An aspartate in a loop, just ahead of a helix bearing exposed glutamates, marked the binding site on this MGMT family protein from Verrucomicrobiae. Beside that acidic stretch lay a patch of nonpolar side chains, including a tryptophan. The binder was a 113-residue nanobody, numbered here sequentially and not by an antibody scheme.

Target sequence: MAAAGSEASERLRAEVLRLVALIPEGRFTTYGSIAFRLKVNPRRVAWFLARLSPEEAGVLPWHRVVAAEGRISRGMDPALRAEQQELLEAEGLEIDGKGFVLDPDRHFHAIRS

Starting nanobody: QVQLQESGGGLVQPGGSLRLSCAASGTISIFWHMGWYRQAPGKERELVASITYSGRTYYAESVEGRFTISRDNVKNTLYLQMNSLKPEDTAMYYCRDNAGSSWGQGTQVTVSS

Predicted starting complex, target first:
Amino acid sequence: MAAAGSEASERLRAEVLRLVALIPEGRFTTYGSIAFRLKVNPRRVAWFLARLSPEEAGVLPWHRVVAAEGRISRGMDPALRAEQQELLEAEGLEIDGKGFVLDPDRHFHAIRS
Amino acid sequence: QVQLQESGGGLVQPGGSLRLSCAASGTISIFWHMGWYRQAPGKERELVASITYSGRTYYAESVEGRFTISRDNVKNTLYLQMNSLKPEDTAMYYCRDNAGSSWGQGTQVTVSS
Repeated sequence: MAAAGSEASERLRAEVLRLVALIPEGRFTTYGSIAFRLKVNPRRVAWFLARLSPEEAGVLPWHRVVAAEGRISRGMDPALRAEQQELLEAEGLEIDGKGFVLDPDRHFHAIRS
Repeated sequence: QVQLQESGGGLVQPGGSLRLSCAASGTISIFWHMGWYRQAPGKERELVASITYSGRTYYAESVEGRFTISRDNVKNTLYLQMNSLKPEDTAMYYCRDNAGSSWGQGTQVTVSS
């Protein structure tokens, strides 16, 4: 079987990372918002973000991508959830005890392009 | 793909110590987080400890204060120092690359009382 998805998958990955790179400090978007823009399942977006290299994770604001309603994903490893929360809080966002970003409409970054 | 090889398990008396190692091989972009899991007979696999590339850690409550996870990013090796071992720590221990969903083959830890 041809590696039918490899070139398309590489292009999709690049688009996901490009959109993530555009999320401004102090703002967040959701897996669903990126997925809707790219016409893919949100799980595909999560799949790519789970496979960042350490170098990519150091420069891309992966922490600004959360689950629906501004929730830090419960599917993430607990060490990663804590790291994401710390990074978001360092940017001025408040996270409640259930993992939701407070005042989410004010901090939401819409995917437009 | 990454291949993971656990070692360091064995038979130990209650109160003893063991150090588990997980060597990652292959073409490695070191995963930005990894973890140790364990599975006792008849039970589900449970997360014991995890660590991100930046060094943020998580420990299950049952092992907090007794186990220490660490990683050597140069050798691509994950460690679990297990102190004050109890019979309930008896299990097969697995390392995992959470980004790639890769599992090792496991190393048996038996704490006999």

All structures and binding outcomes were computed, and none was checked by experiment. Every mutation was made in the binder, on the best design so far, which was initially the starting nanobody.

## Variant 1: p.Asn98Val

Asn98, in the binder's CDR3 loop, had no steady contact with the target. The predicted outcome of p.Asn98Val was a large loss of affinity. The variant could not be placed reliably on the target, and the original contacts did not explain why.

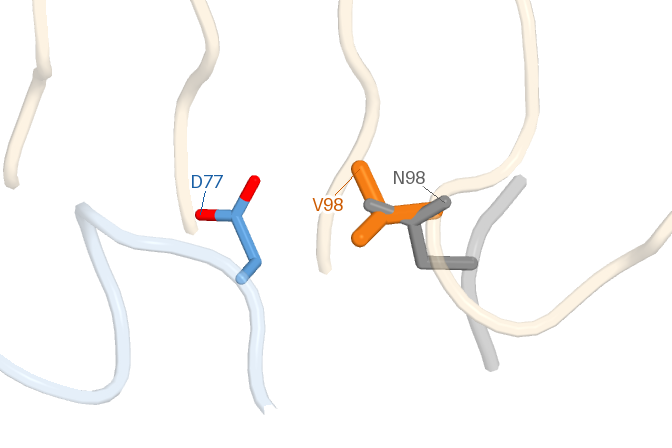
The p.Asn98Val mutation near target Asp77, with the old side chain gray, the new one orange and the target residue blue. These views use one predicted model apiece and draw its polar contacts as dashes; a bond that most other predictions lack is treated as absent in the text.

## Variant 2: p.Ala99Glu

Ala99 in CDR3 rested against target Arg51 and hydrogen-bonded to it through the backbone. In the model, p.Ala99Glu appeared to compromise binding. No dependable pose emerged. Glutamate might seem a natural partner for arginine, but perhaps only a small residue fitted here.

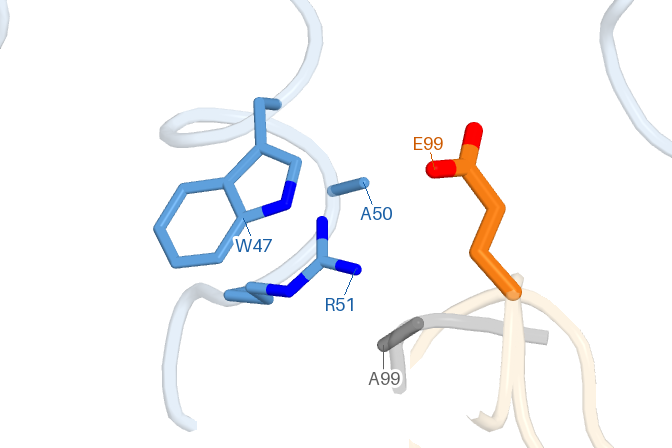
The p.Ala99Glu variant laid onto the earlier pose, with target Trp47, Ala50 and Arg51.

## Variant 3: p.Tyr58Ile

Tyr58 in CDR2 lay against target Pro78 and Ala79. With p.Tyr58Ile, the nanobody was predicted to bind far more loosely. Its placement became uncertain. Aromatic rings stack well on proline, and branched isoleucine probably could not replace that flat surface.

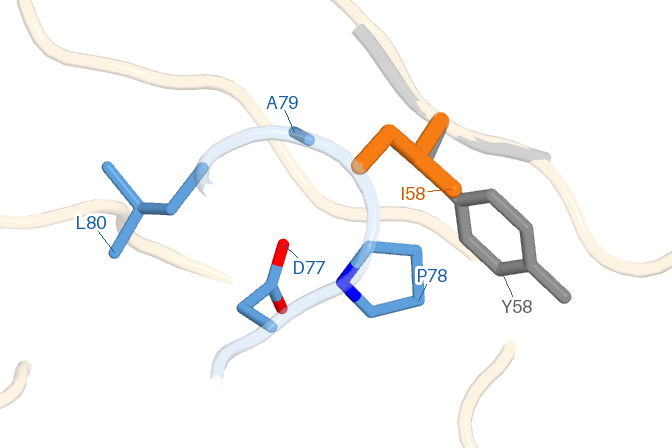
The p.Tyr58Ile variant laid onto the earlier pose, with target Asp77 through Leu80.

## Variant 4: p.Ser50Gly

Ser50 in CDR2 formed a hydrogen bond with target Asp77. According to the model, p.Ser50Gly likely diminished binding sharply. No reliable complex was found, plausibly because glycine has no hydroxyl to offer the aspartate.

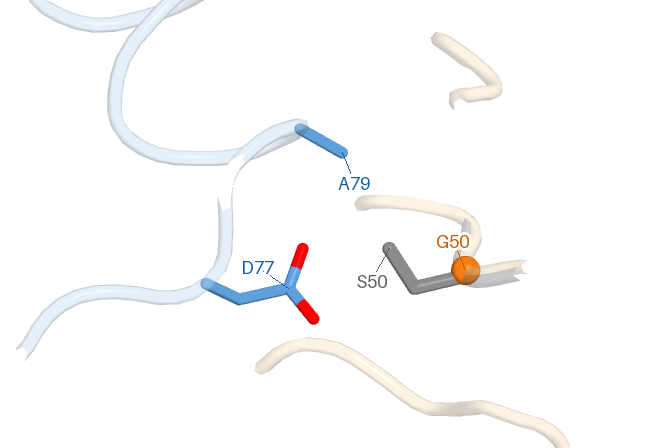
The p.Ser50Gly variant laid onto the earlier pose, with target Asp77 and Ala79.

## Variant 5: p.Ile30Thr and p.Gly100Ser

Ile30 in CDR1 touched target Pro54, while Gly100 in CDR3 had no lasting target contact. With p.Ile30Thr and p.Gly100Ser, the binder ranked far below the best design so far in predicted binding. The pose was unresolved. Lost nonpolar contact or a restricted CDR3 backbone could have been responsible, but the effects could not be separated.

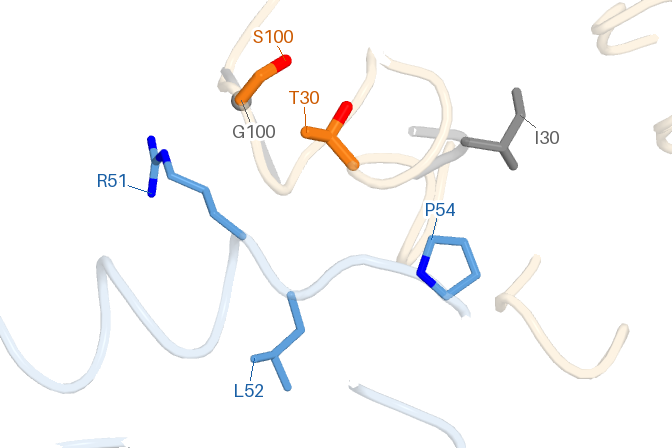
The p.Ile30Thr and p.Gly100Ser variant laid onto the earlier pose, with target Arg51, Leu52 and Pro54.

## Variant 6: p.Ser50Ile

The p.Ser50Ile mutation replaced the serine bonded to target Asp77 with a branched hydrocarbon. Relative to the best design so far, it was predicted to strongly disfavor complex formation. The model gave no trustworthy arrangement. Isoleucine cannot supply that hydrogen bond and may also have crowded the aspartate.

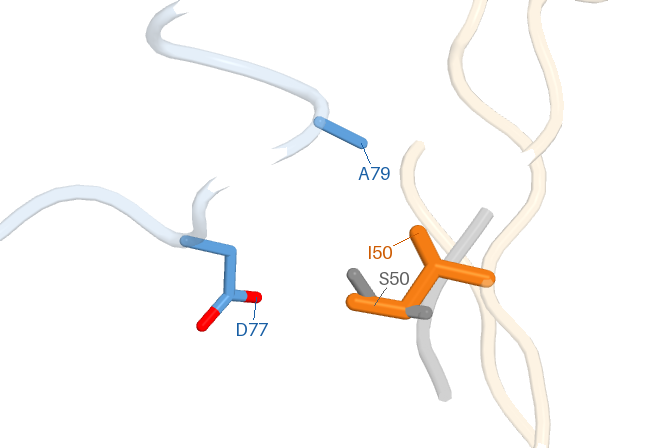
The p.Ser50Ile mutation beside target Asp77 and Ala79.

## Variant 7: p.Ser29Gln and p.Thr52Ala

Ser29 in CDR1 grazed target Ser53 and Pro54. Thr52 in CDR2 sat against target Ala79 and Leu80 and hydrogen-bonded to Glu83. For p.Ser29Gln with p.Thr52Ala, the prediction was a loss of affinity. New contacts could not be assigned. Losing the threonine hydroxyl was a plausible cause, although neither mutation was tested alone.

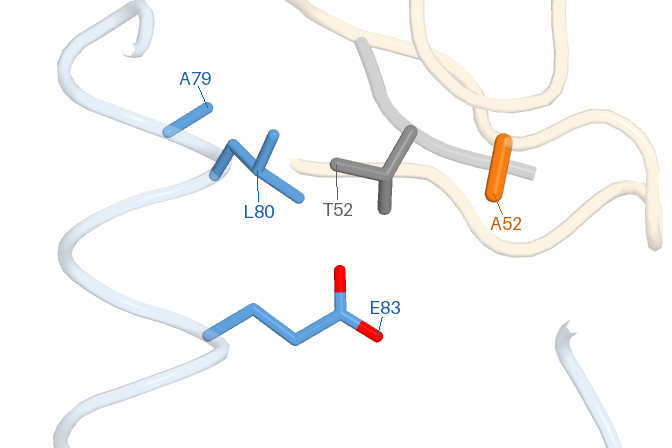
The p.Thr52Ala mutation with target Ala79, Leu80 and Glu83.

## Variant 8: p.Asn98Glu

The p.Asn98Glu mutation put a negative charge at a CDR3 position with no steady target partner. It appeared to compromise modelled binding severely, leaving no credible pose. Since valine had also fared badly, asparagine may have helped shape the loop, though the contacts did not establish this.

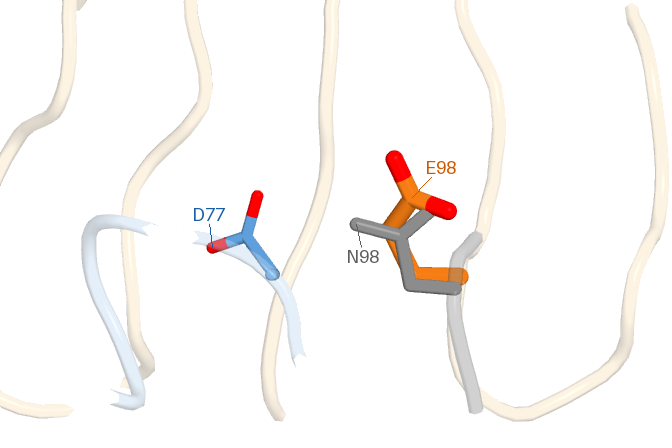
The p.Asn98Glu mutation near target Asp77.

## Variant 9: p.Thr57Val

Thr57 in CDR2 only brushed target Ala79. Carrying p.Thr57Val, the nanobody was expected to bind more loosely. Its position on the target was uncertain, which so faint a contact did not explain. Valine has nearly the shape of threonine, so the hydroxyl may have mattered within the binder.

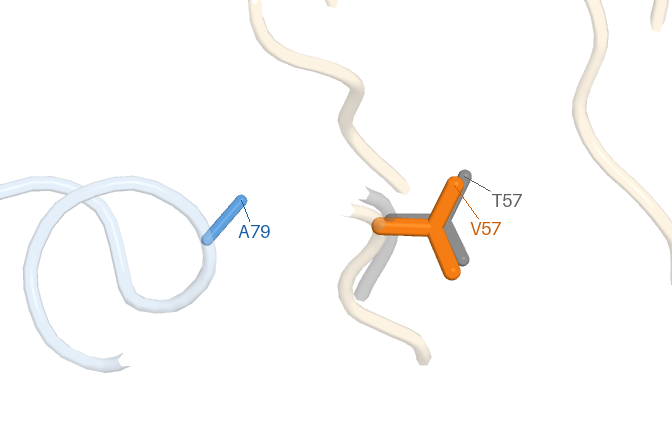
The p.Thr57Val mutation beside target Ala79.

## Variant 10: p.Ser50Asp

With p.Ser50Asp, a carboxylate replaced the hydroxyl that bonded to target Asp77. The calculation suggested greatly diminished binding and settled on no clear pose. Facing negative charges probably turned an attraction into a repulsion.

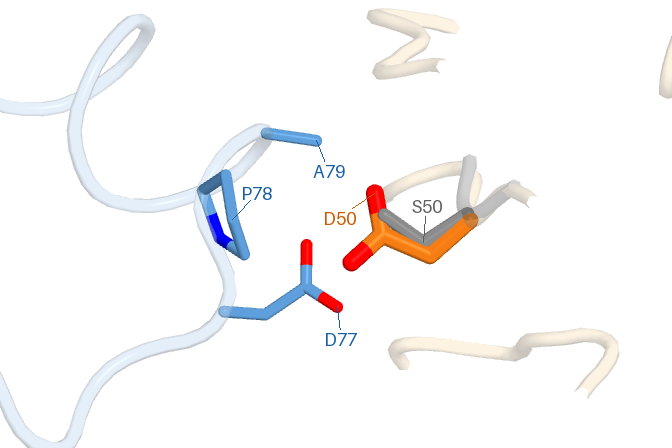
The p.Ser50Asp variant laid onto the earlier pose, with target Asp77, Pro78 and Ala79.

## Variant 11: p.His33Val

His33 in CDR1 leaned on target Asp77 and Leu80. With p.His33Val, the binder ranked above the best design so far in predicted binding, and the mutation was carried forward. Val33 touched the same residues, so the contacts alone did not explain the gain. A compact, nonpolar side chain may simply have fitted more easily.

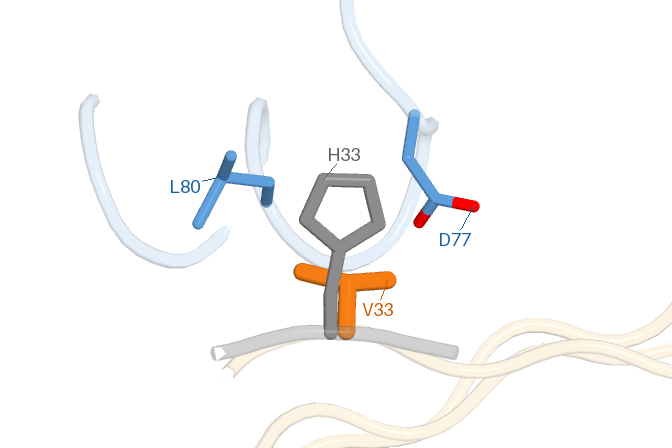
The p.His33Val mutation with target Asp77 and Leu80.

## Variant 12: p.Arg56Thr and p.Tyr58Arg

In CDR2, Arg56 ran along target Ala82, Glu83 and Glu86, forming a salt bridge with the last, while Tyr58 covered target Pro78 and Ala79. Together, p.Arg56Thr and p.Tyr58Arg seemed to strongly disfavor the modelled complex. No reliable pose remained. The pair removed both the bridging arginine and the ring against proline, and either loss could have been costly.

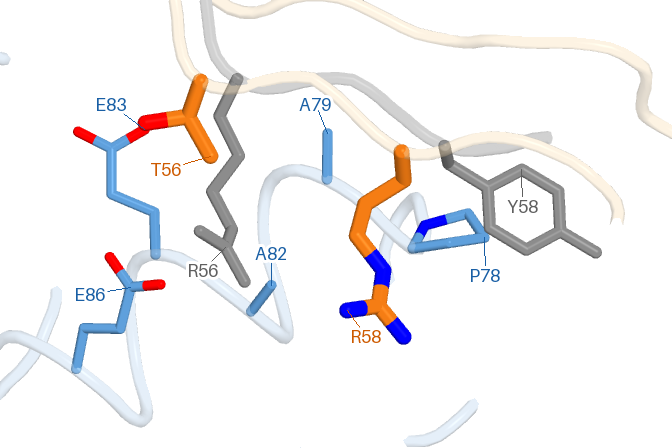
The p.Arg56Thr and p.Tyr58Arg mutations with target Pro78, Ala79, Ala82, Glu83 and Glu86.

## Variant 13: p.Val33Arg

The binder's Val33 contacted target Asp77 and Leu80. The computed outcome of p.Val33Arg was a large drop in affinity. The binder could not be placed with confidence. Despite the nearby negative charge, arginine was probably too long, consistent with valine having outperformed the larger histidine.

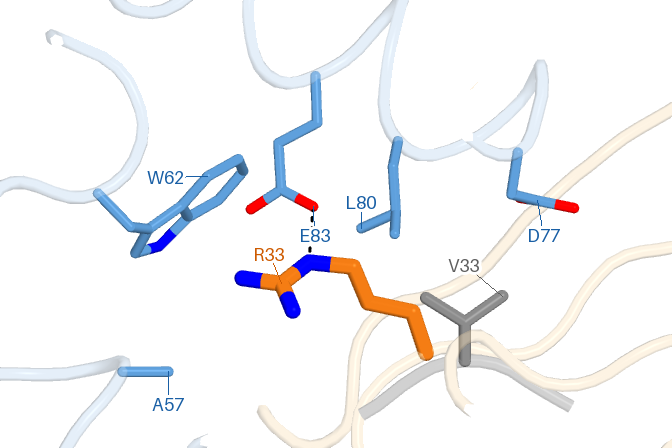
The p.Val33Arg mutation among target Trp62, Asp77, Leu80 and Glu83.

## Variant 14: p.Trp32Val and p.Thr52Phe

Trp32 in CDR1 spanned target Leu52, Ala57, Trp62 and Leu80. The binder's Thr52 met target Ala79 and Leu80 and hydrogen-bonded to Glu83. In the model, p.Trp32Val with p.Thr52Phe appeared to impair binding greatly. The resulting geometry was unreliable. Valine may have left a gap, or phenylalanine may have crowded the helix while giving up the hydrogen bond.

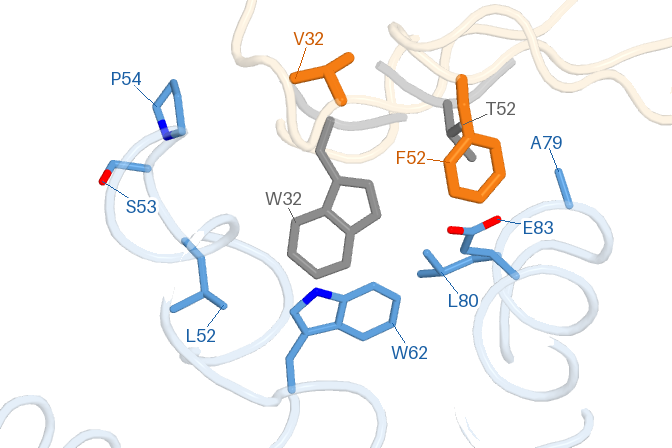
The p.Trp32Val and p.Thr52Phe mutations with target Leu52, Trp62, Ala79, Leu80 and Glu83.

## Variant 15: p.Ile30Asn

In the best design so far, Ile30 only skimmed target Pro54. With p.Ile30Asn, the nanobody was predicted to bind about as tightly as before, and the variant was not adopted. Asn30 made no steady target contact, suggesting that this peripheral position did not need a nonpolar side chain.

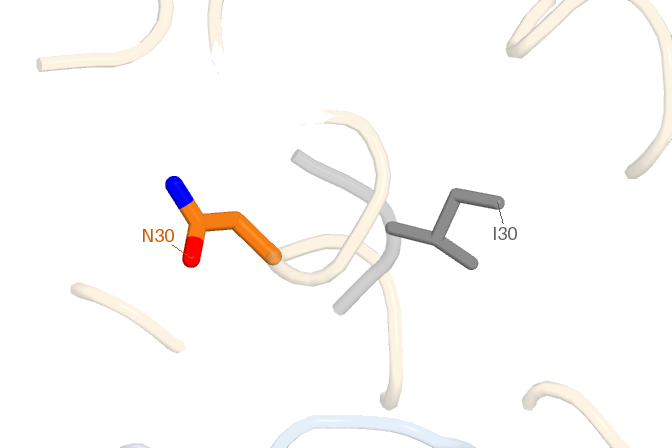
The p.Ile30Asn mutation, with the old binder laid onto the new pose and no target residue close enough to draw.

## Variant 16: p.Ser50Lys

The p.Ser50Lys mutation exchanged the serine bonded to target Asp77 for a long, positive side chain. By the model's account, it likely weakened binding greatly. No convincing pose was found. With glycine, isoleucine and aspartate also disfavored, the position seemed to need a small hydrogen-bond donor more than an opposite charge.

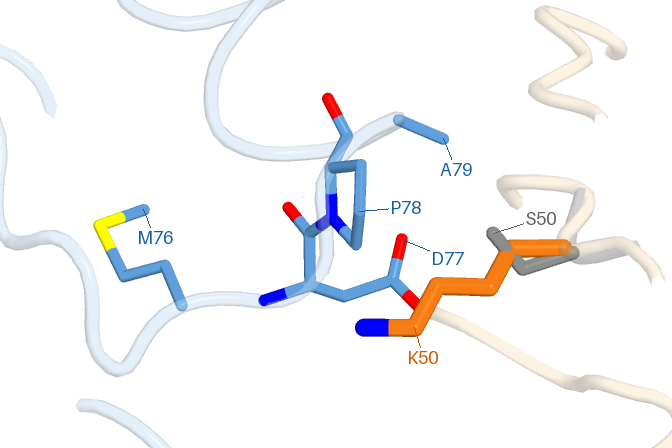
The p.Ser50Lys variant laid onto the earlier pose, with target Met76 through Ala79.

## Variant 17: p.Trp32Leu

The binder's Trp32 lay across target Leu52, Ala57, Trp62 and Leu80. With p.Trp32Leu, predicted binding ranked above that of the best design so far, and the mutation was kept alongside p.His33Val. Leu32 retained only the contact with target Ala57, and binder Val33 lost its contact with target Leu80. These losses did not explain the gain, though leucine may have suited the nonpolar patch with less strain.

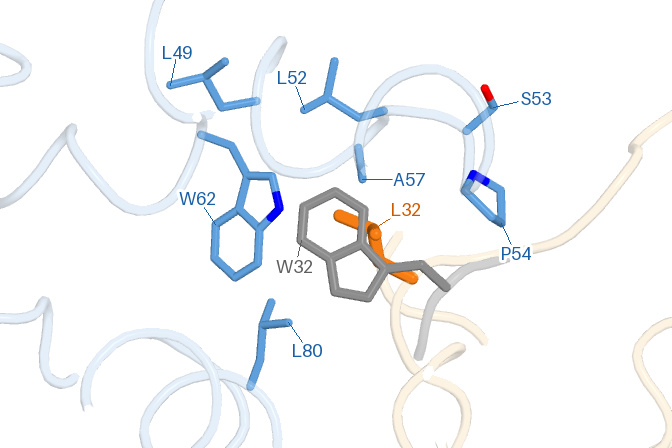
The p.Trp32Leu mutation among target Leu52, Ala57, Trp62 and Leu80.

## Variant 18: p.Ile30Asn and p.Ser54Arg

Ile30 now had no steady target contact, while Ser54 in CDR2 hydrogen-bonded to target Glu83. Relative to the best design so far, p.Ile30Asn with p.Ser54Arg was predicted to favor complex formation, and both were carried forward.

Arg54 lay against target Glu83 and formed a salt bridge with it, and Asn30 lightly touched target Leu52, Ser53 and Pro54. The binder's Tyr53 also gained contacts with target Ala57 and Trp62, including a hydrogen bond to the tryptophan. The salt bridge was a plausible contributor, since p.Ile30Asn alone had seemed neutral. That comparison predated Leu32, however, so the credit remained uncertain.

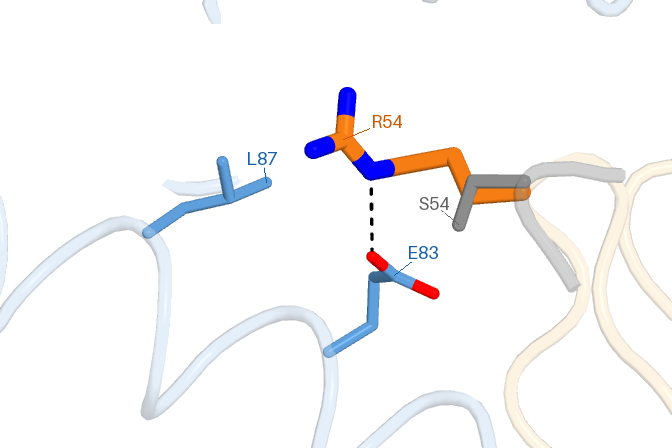
The p.Ser54Arg mutation with target Glu83 and Leu87.

## Variant 19: p.Phe31Ile and p.Tyr58Phe

Phe31 in CDR1 made glancing contact with target Pro54, and Tyr58 rested on target Pro78 and Ala79. The prediction for p.Phe31Ile with p.Tyr58Phe was a loss of affinity, so neither was kept. Both new residues preserved the old contacts, leaving the result unexplained. The ring at position 31 or the hydroxyl at position 58 may have played a supporting role.

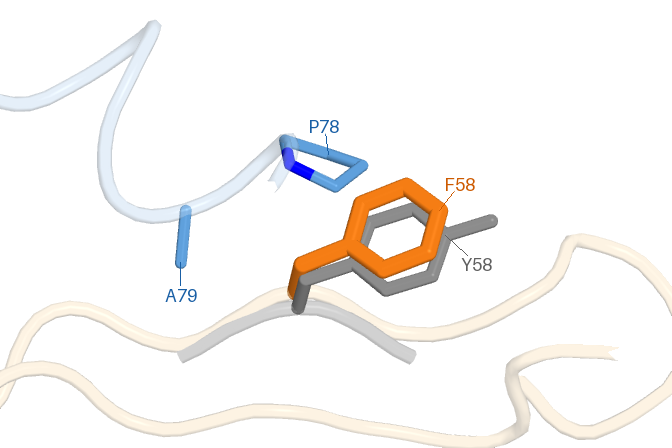
The p.Tyr58Phe mutation beside target Pro78 and Ala79.

## The resulting design and what the target favored

The best design overall was variant 18, which combined p.Ile30Asn, p.Trp32Leu, p.His33Val and p.Ser54Arg. It ranked far above the starting nanobody in predicted binding, and its interface was modelled with confidence.

Final nanobody: QVQLQESGGGLVQPGGSLRLSCAASGTISNFLVMGWYRQAPGKERELVASITYRGRTYYAESVEGRFTISRDNVKNTLYLQMNSLKPEDTAMYYCRDNAGSSWGQGTQVTVSS

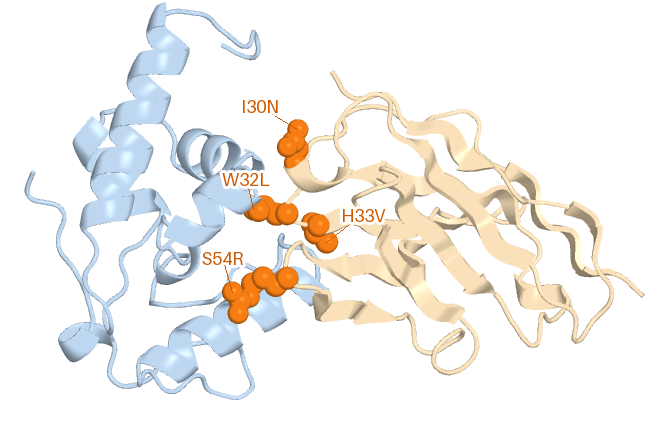
The whole final complex, with the target pale blue, the binder pale orange and the side chains that differ from the start as orange spheres.

CDR2 carried most of the modelled interface. The predictions favored a small hydroxyl at Ser50 for target Asp77, and arginines at positions 54 and 56 for target Glu83 and Glu86. They also favored a design that kept Thr52 bonded to target Glu83, Tyr53 bonded to target Trp62, and the ring of Tyr58 over target Pro78 and Ala79, with framework Leu47 touching the same proline.

In CDR1, the predictions favored modest aliphatic side chains: in the final complex, Leu32 met target Leu52 and Leu80, and Val33 met target Asp77. In CDR3, they favored a small Ala99 against target Arg51 and retention of Asn98, which in that complex hydrogen-bonded to the backbone of target Ala50.

The predictions argued against replacing the binder's Ser50 or Asn98, removing the ring at position 58, or swapping Thr57 for valine. They also discouraged long charged residues at positions 33, 50 and 99, even with an opposite charge nearby. Added charge accompanied a predicted gain only at position 54, where arginine could reach a glutamate on the target helix.